# Nanobody variants against a GNAT acetyltransferase

The target is a GNAT family acetyltransferase from Roseobacteraceae.

Target sequence: MTTETTTKAALRPLMAEDADTVAAIFYDGVLHGTAPHYSEEERQAWAGPRPDPERWRDRIGGAVGLMAEIDGEPVGYMTLVMPGCIDLAFVRPAHAGQGIGGALLEALTGIARAGGASELTADVSLAARPFFERHGFSVVREQTVVRRGVALPNVAMRKPLKDGAPQA

Starting nanobody, numbered sequentially along the chain: QLQLVESGGGLVQAGGSLRLSCTASGSAYIMGWFRQGPGKEREFVASIFIVLGITYYVDSVKGRFTISRDNAKNTLYLQMNSLKSEDTAVYYCAAATLTGELAIIHWGKGTRVTVSS

This is the structural model for those sequences.
């Protein structure tokens, strides 16, 4: 490390102890960050009732993930279920448009390659679809999932990864 | 800069065993093994996420290969049992480190495994 660089977001491994923070960011993103694309009923059905701390610990404890922080404050995260399925991808709406999602995805892509993935896949919300398209994901199919009796449209997407021995 | 040095390759008869080692000069988030057979693209073999201890294997080696690590020696192992001719390849150690907003992938120079029939 030879140059002083002011990093706007720093990435660190996601830990099971982050469960409460992960849940808070999830609820913020779903309830406030997807409003243009989902009705209030759809967002409530997706988010569900109050978070169960043990369910969140279990969900992230079995996954590889990264937390993004600005000045030590968690602002977003992404998780990967092996070999290349992106399970959760959320940035606090107040920090949207600052390149945090792109940094998370780029780093997680490198980790997925090192872990053996030949492609990335994700079930992507309508709100997140433009982000994933901009980063080279293609639509596999449009689909609907039912949560708590409410039909929620989303998009299955994929991005091929090139195997190789990059020098950097 | 993370350096990865593989060892343990050689010539072995089908059905035999070998253990590959990869010594790392520092810590990594994930380490793993890839291989490249004659005239083929490099393919994934096995990986281990260092902090979580989670392992993953390509289907063709499940039950025959075991990935493990010795944290005190900063060394990754691949125990290869019941070797087949299709396991003939150069085996590469790989690792990912995190630096700021970047994940950096490091590769070793490889160690050759030849399985004779």
């Amino acid at each position: 490390m030879t140059t002083e660089t002011t990093t706007k977001a720093a990435l660190r491994p996601l830990m099971a102890e982050d469960a409460d923070t992960v849940a808070a960011i999830f609820y913020d993103g779903v309830l406030h960050g997807t409003a243009p694309h989902y009705s209030e009923e759809e967002r409530q059905a997706w988010a569900g009732p109050r978070p169960d701390p043990e369910r969140w610990r279990d969900r992230i404890g079995g996954a590889v993930g990264l937390m993004a922080e600005i000045d030590g404050e968690p602002v977003g995260y992404m998780t990967l279920v092996m070999p290349g399925c992106i399970d959760l991808a959320f940035v606090r709406p107040a920090h949207a448009g600052q390149g945090i999602g792109g940094a998370l995805l780029e780093a997680l892509t490198g980790i997925a390659r090192a872990g053996g993935a030949s492609e990335l896949t994700a079930d992507v919300s309508l709100a997140a679809r433009p982000f994933f398209e901009r980063h080279g994901f293609s639509v596999v199919r449009e689909q609907t999932v039912v949560r708590r009796g409410v039909a929620l449209p989303n998009v299955a997407m994929r991005k091929p990864l090139k195997d190789g021995a990059p020098q950097a | 800069q993370l350096q990865l040095v593989e060892s343990g390759g050689g010539l072995v008869q089908a059905g035999g065993s070998l253990r590959l080692s990869c010594t790392a000069s520092g810590s990594a988030y994930i380490m793993g093994w890839f291989r490249q057979g004659p005239g083929k693209e490099r393919e994934f073999v096995a990986s281990i996420f260092i902090v979580l201890g989670i392992t993953y294997y390509v289907d063709s080696v499940k039950g025959r290969f075991t990935i493990s690590r010795d944290n005190a020696k900063n060394t990754l192992y691949l125990q290869m049992n019941s070797l087949k001719s299709e396991d003939t390849a150069v085996y590469y150690c790989a690792a990912a480190t995190l630096t700021g907003e970047l994940a950096i992938i490091h590769w070793g120079k490889g160690t050759r495994v030849t399985v004779s029939s």

Every structure and every effect on binding described here is predicted by computation, not measured.

## The framework face and the CDR3 loop

What does S47V do to the starting design?

It ranks far worse. The binder's Ser47, just before CDR2, sits against target Gly115 and hydrogen-bonds to its backbone. With valine, no reliable binding arrangement emerges. A branched side chain without a hydroxyl probably suits this close approach poorly.

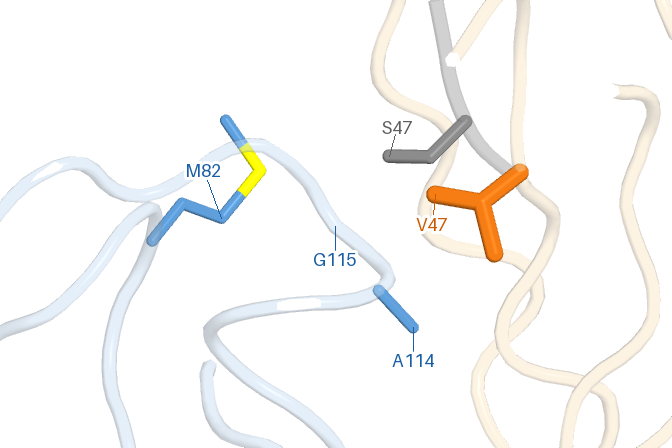
S47V near target Met82, Ala114 and Gly115, with the old side chain gray, the new one orange and target residues blue. Here and below, any dashes link polar atoms that lie close in one sampled model; a bond that most other predictions lack is treated as absent in the text.

How do Y56F and L98K fare together?

The pair ranks far worse than the start. Binder Tyr56 originally touches target Pro83, while Leu98 in CDR3 rests on target Arg12, Pro13 and Leu66. The variant cannot be placed confidently, and the lost hydroxyl and added charge cannot be judged separately.

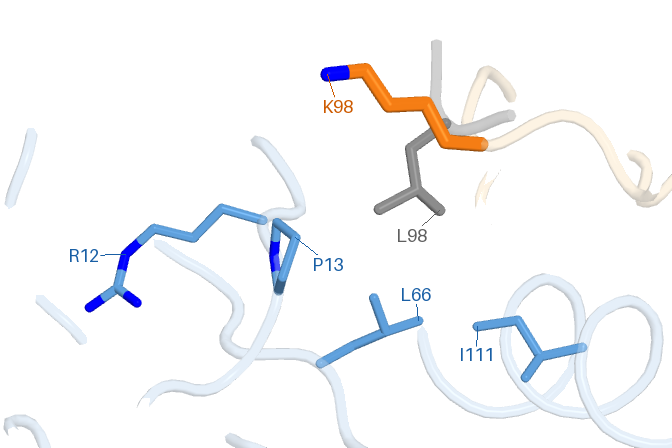
L98K beside target Arg12, Pro13, Leu66 and Ile111.

What about L98Q alone?

This also ranks far worse, and its position on the target is uncertain. Glutamine is uncharged and near leucine in size, so its polarity is a likely problem against the target's Pro13 and Leu66.

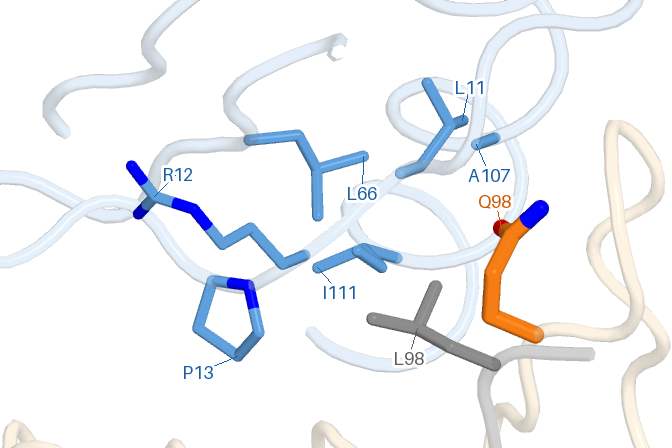
L98Q with target Leu11, Arg12, Pro13 and Leu66.

Does T97S change the ranking?

Yes, it ranks worse. The binder's Thr97 has no consistent target contact, and the serine variant gives no dependable complex, so contacts do not explain the result. Threonine's branch may help shape CDR3.

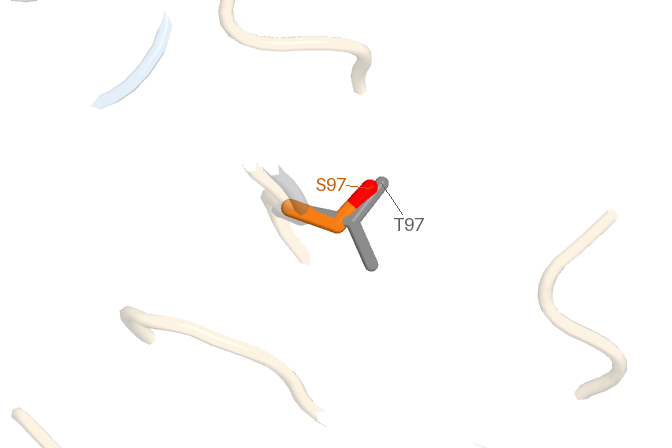
T97S, with no target residue close enough to draw.

## Contacts across the binding loops

What follows from combining Y29N and I105L?

The variant ranks far worse. In CDR1, Tyr29 lies against target Pro13, Val64 and Ile111 and hydrogen-bonds to the Gly65 backbone; binder Ile105 meets Gly110 on a target helix. Asparagine may cover the nonpolar patch poorly, but with paired swaps and no trustworthy structure, the cause stays open.

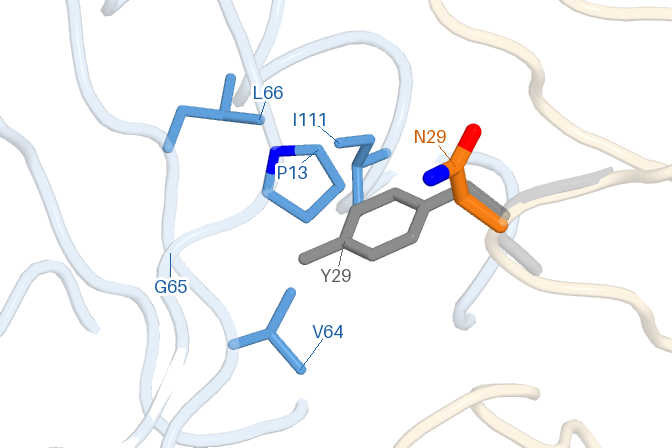
Y29N near target Pro13, Val64, Gly65 and Ile111.

Where does Y56V with E101Y land?

It ranks worse, leaving the start as the current lead. Binder Tyr56 and Glu101 touch target Pro83 and Ala103, respectively. Shrinking the first and making the second aromatic leaves the binding mode unresolved, so neither swap can take the blame alone.

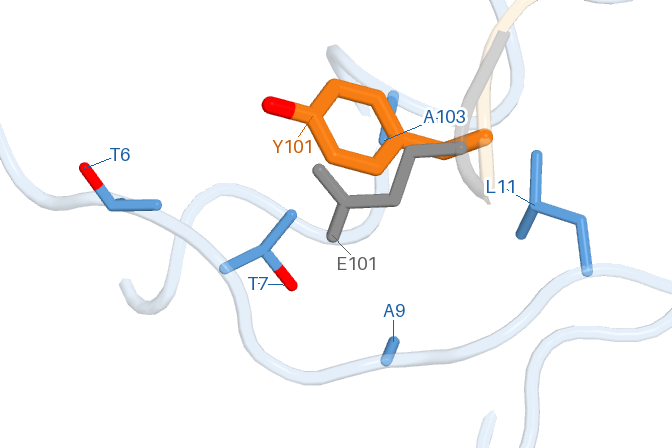
E101Y near target Ala9, Leu11 and Ala103.

And E101N by itself?

It ranks better and becomes the current lead. Where binder Glu101 leaned on target Ala103, Asn101 hydrogen-bonds to the backbone of target Ala9 and Leu11 and nestles against Leu11. An amide can both donate and accept hydrogen bonds, which plausibly suits exposed backbone at the start of a strand.

Other contacts shift too: binder Leu98 trades target Pro13 for Leu11, and binder Phe34 and Phe49 lose target Ala114 and Met82, respectively.

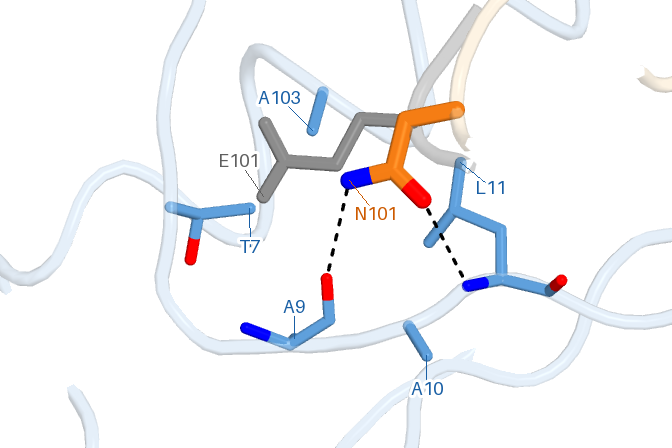
E101N with target Ala9, Ala10, Leu11 and Ala103.

What happens when L52N and L102K are added?

The result ranks better, and both swaps join the current lead. In CDR2, Leu52 touched target Gly61 and Ala63, whereas Asn52 hydrogen-bonds to the Ala63 backbone. Binder residue 102 only grazes target Glu106 before and after, and binder Ile105 loses target Ala114. The new bond may help, as may a positive charge near glutamate, but their effects are not separated.

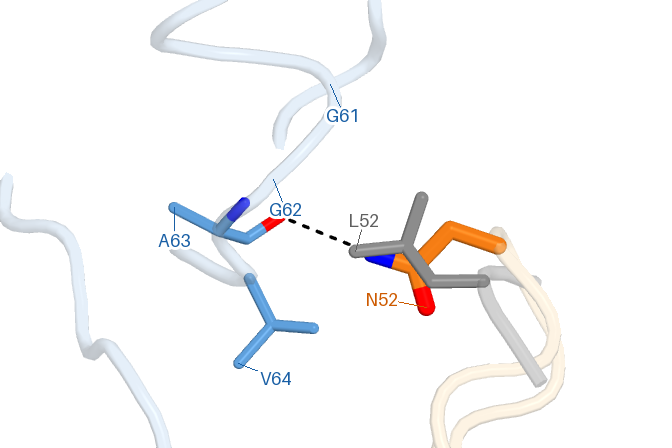
L52N beside target Gly61, Gly62, Ala63 and Val64.

How does K102R compare?

It ranks about the same, so lysine stays. Binder Lys102 only brushes target Glu106, and arginine finds no steady partner. Exchanging positive side chains at this edge seems to matter little.

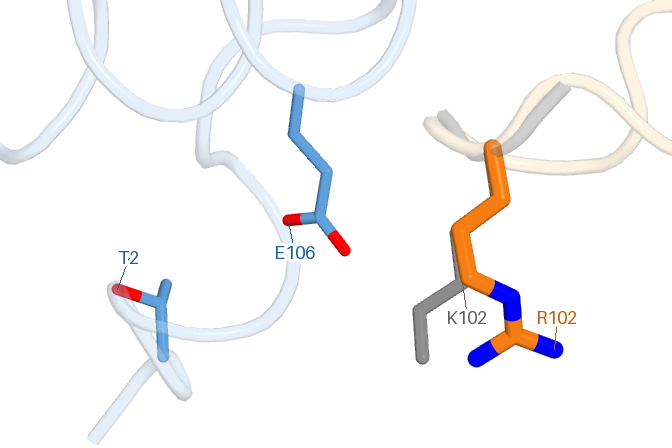
K102R with target Thr2 and Glu106.

## The target's helix end and Leu11 strand

What is the effect of S47D?

It ranks far worse than the current lead. Binder Ser47's hydrogen bond to target Gly115 disappears, and aspartate scarcely reaches Gly115 or Met82. Binder Phe34 also loses target Pro166, though Ile105 regains target Ala114. Together with the valine result, this suggests that the site needs a small, neutral hydrogen-bonding group.

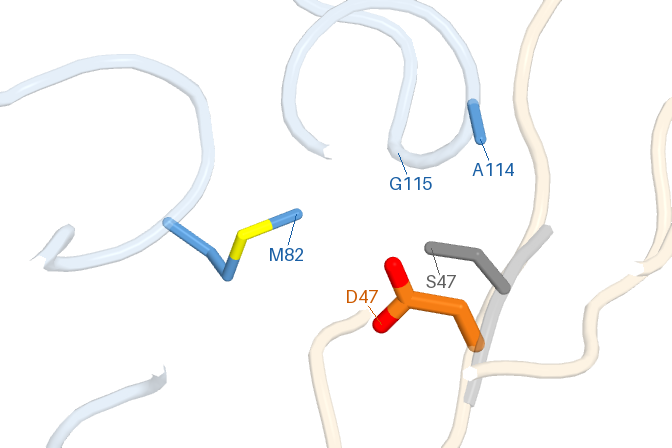
S47D near target Met82, Ala114 and Gly115.

How does the current lead respond to L98Y?

The variant ranks far worse. Binder Leu98 contacts target Leu11 and Arg12; tyrosine keeps Leu11 but exchanges Arg12 for Ala107. Meanwhile, binder Asn101 loses its backbone bonds to target Ala9 and Leu11. The larger ring probably displaces CDR3, illustrating how a swap can cost a neighbor its contacts.

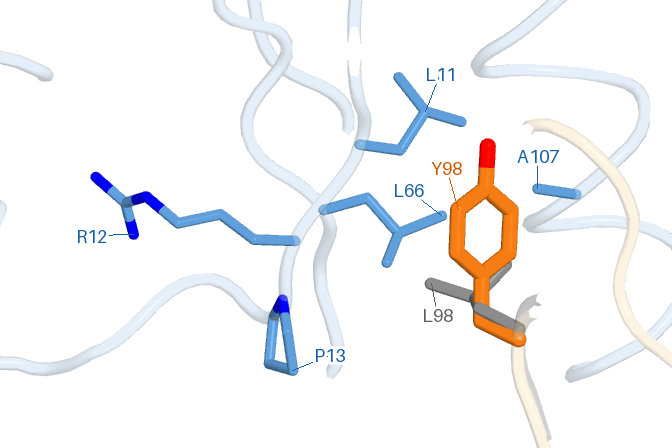
L98Y among target Leu11, Arg12, Pro13 and Ala107.

What does Y29R bring?

It ranks worse. In the current lead, Tyr29 touches target Pro13, Leu66 and Ile111 and bonds to the Gly65 backbone. Arginine retains only Pro13. Its charged tip is presumably a poor match for this nonpolar patch.

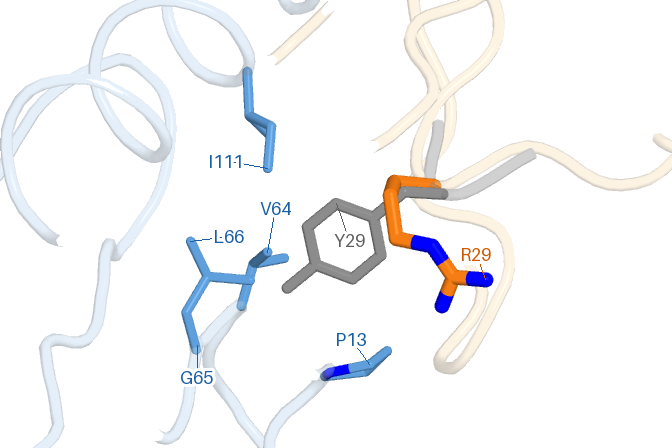
Y29R with target Pro13, Gly65, Leu66 and Ile111.

What about Y29L together with I30V?

This pair ranks better and is carried forward. Binder Leu29 keeps target Pro13 and Ile111 without tyrosine's hydrogen bond, and Val30 touches target Ala114 as isoleucine did. Binder Phe34 and Ile105 gain target Ala114, and Phe49 gains target Gly115, while Asn52 loses its bond to target Ala63 and binder Ile54 leaves target Gly62.

Smaller nonpolar side chains may let the binder settle against the helix end, though neither swap is tested alone.

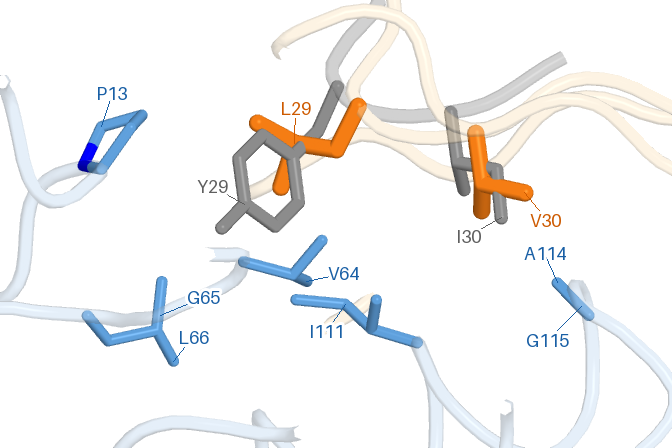
Y29L and I30V near target Pro13, Ile111, Ala114 and Gly115.

How do Y56F and N101R perform on this background?

They rank worse. Binder Phe56 preserves tyrosine's contacts with target Met82 and Pro83. Binder Arg101 touches target Ala9 and Leu11 and keeps the backbone bond to Ala9, but lacks asparagine's bond to Leu11. That loss is a plausible cause, although the missing tyrosine hydroxyl cannot be excluded.

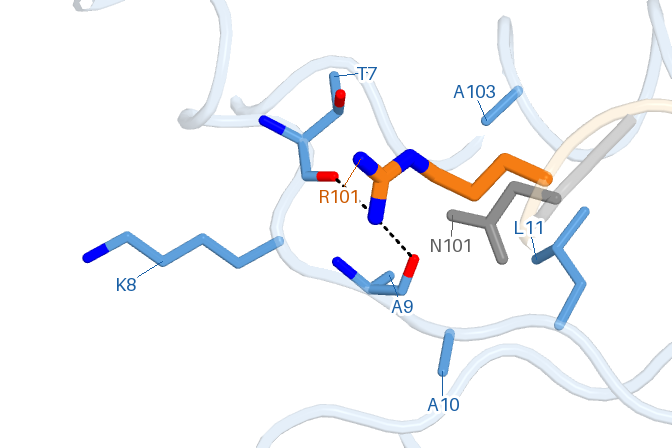
N101R beside target Lys8, Ala9, Ala10 and Leu11.

Where does L29K with I105M rank?

Far worse than the current lead. Binder Leu29 rested on target Pro13 and Ile111, but lysine merely skims Pro13. Binder Met105 keeps isoleucine's contact with target Ala114 and loses Pro166, while binder Leu98 loses target Arg12. A penalty for charge at position 29 would agree with Y29R, but methionine may contribute.

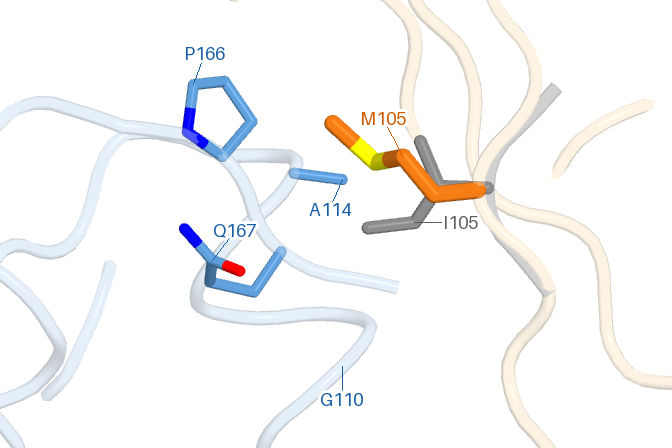
I105M with target Gly110, Ala114, Pro166 and Gln167.

## Around the target's Val64 and Ala114

What comes of pairing F49P with V51I?

The ranking is essentially unchanged, and the current lead stays. Binder Pro49 keeps target Val64 but gives up Gly115, while binder residue 51 moves from target Gly62 and Val64 to Met15. Binder Val30 trades target Ala114 for Met82, and binder Asn52 gains a bond to the target's Gly61 backbone. Gains and losses may cancel.

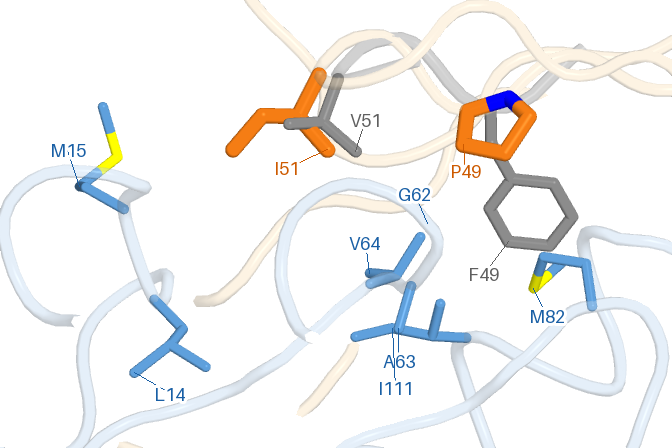
F49P and V51I near target Met15, Gly62, Val64 and Met82.

What does V30T do?

It ranks worse and is not kept. Both side chains touch target Ala114, but binder Phe49 loses target Gly115. Threonine resembles valine with a hydroxyl replacing a methyl, so the likely cost is polarity at a nonpolar contact.

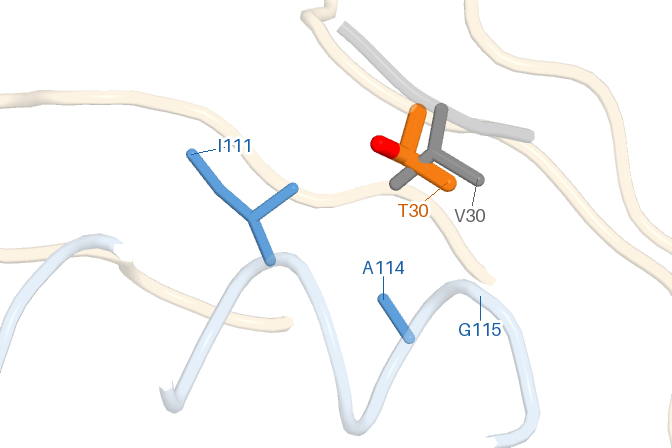
V30T beside target Ile111, Ala114 and Gly115.

## The whole interface

The best design carries Y29L, I30V, L52N, E101N and L102K. It ranks far better than the start, and its interface is predicted with confidence.

Final sequence: QLQLVESGGGLVQAGGSLRLSCTASGSALVMGWFRQGPGKEREFVASIFIVNGITYYVDSVKGRFTISRDNAKNTLYLQMNSLKSEDTAVYYCAAATLTGNKAIIHWGKGTRVTVSS

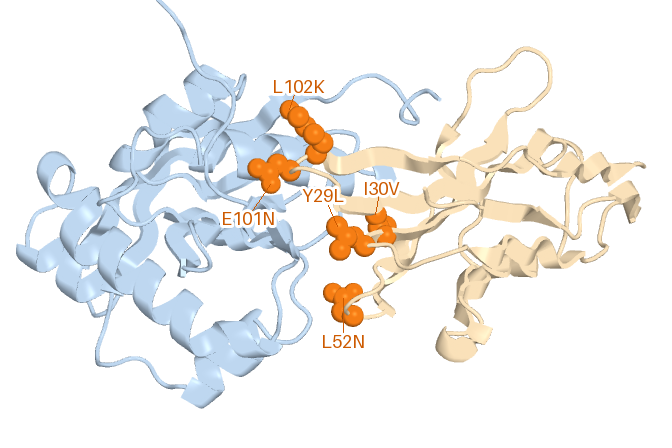
The final complex, with the target pale blue, the binder pale orange and side chains that differ from the start as orange spheres.

The predictions favor moderately sized nonpolar side chains on the binder: Leu29 against target Pro13 and Ile111, Val30 against target Ala114, and Leu98 against target Leu11 and Arg12. Around them, binder Phe34, Phe44 and Ile105 cover the helix end, Tyr56 meets target Met82 and Pro83, and binder Trp107 meets the target's tail.

They also favor compact, neutral polar groups facing target backbone: binder Ser47 at target Gly115, and binder Asn101 at target Ala9 and Leu11. In the final model, binder Asn52 bonds to target Gly62 and binder Lys102 forms a salt bridge with target Glu106, although their benefit is seen only as a pair.

For predicted binding, the things to avoid are branching or charge at binder position 47, polarity or a large ring at 98, a hydroxyl at 30, serine at 97, and positive charge at 29. Arginine at 102 and the paired swaps at 49 and 51 appear to be tolerated.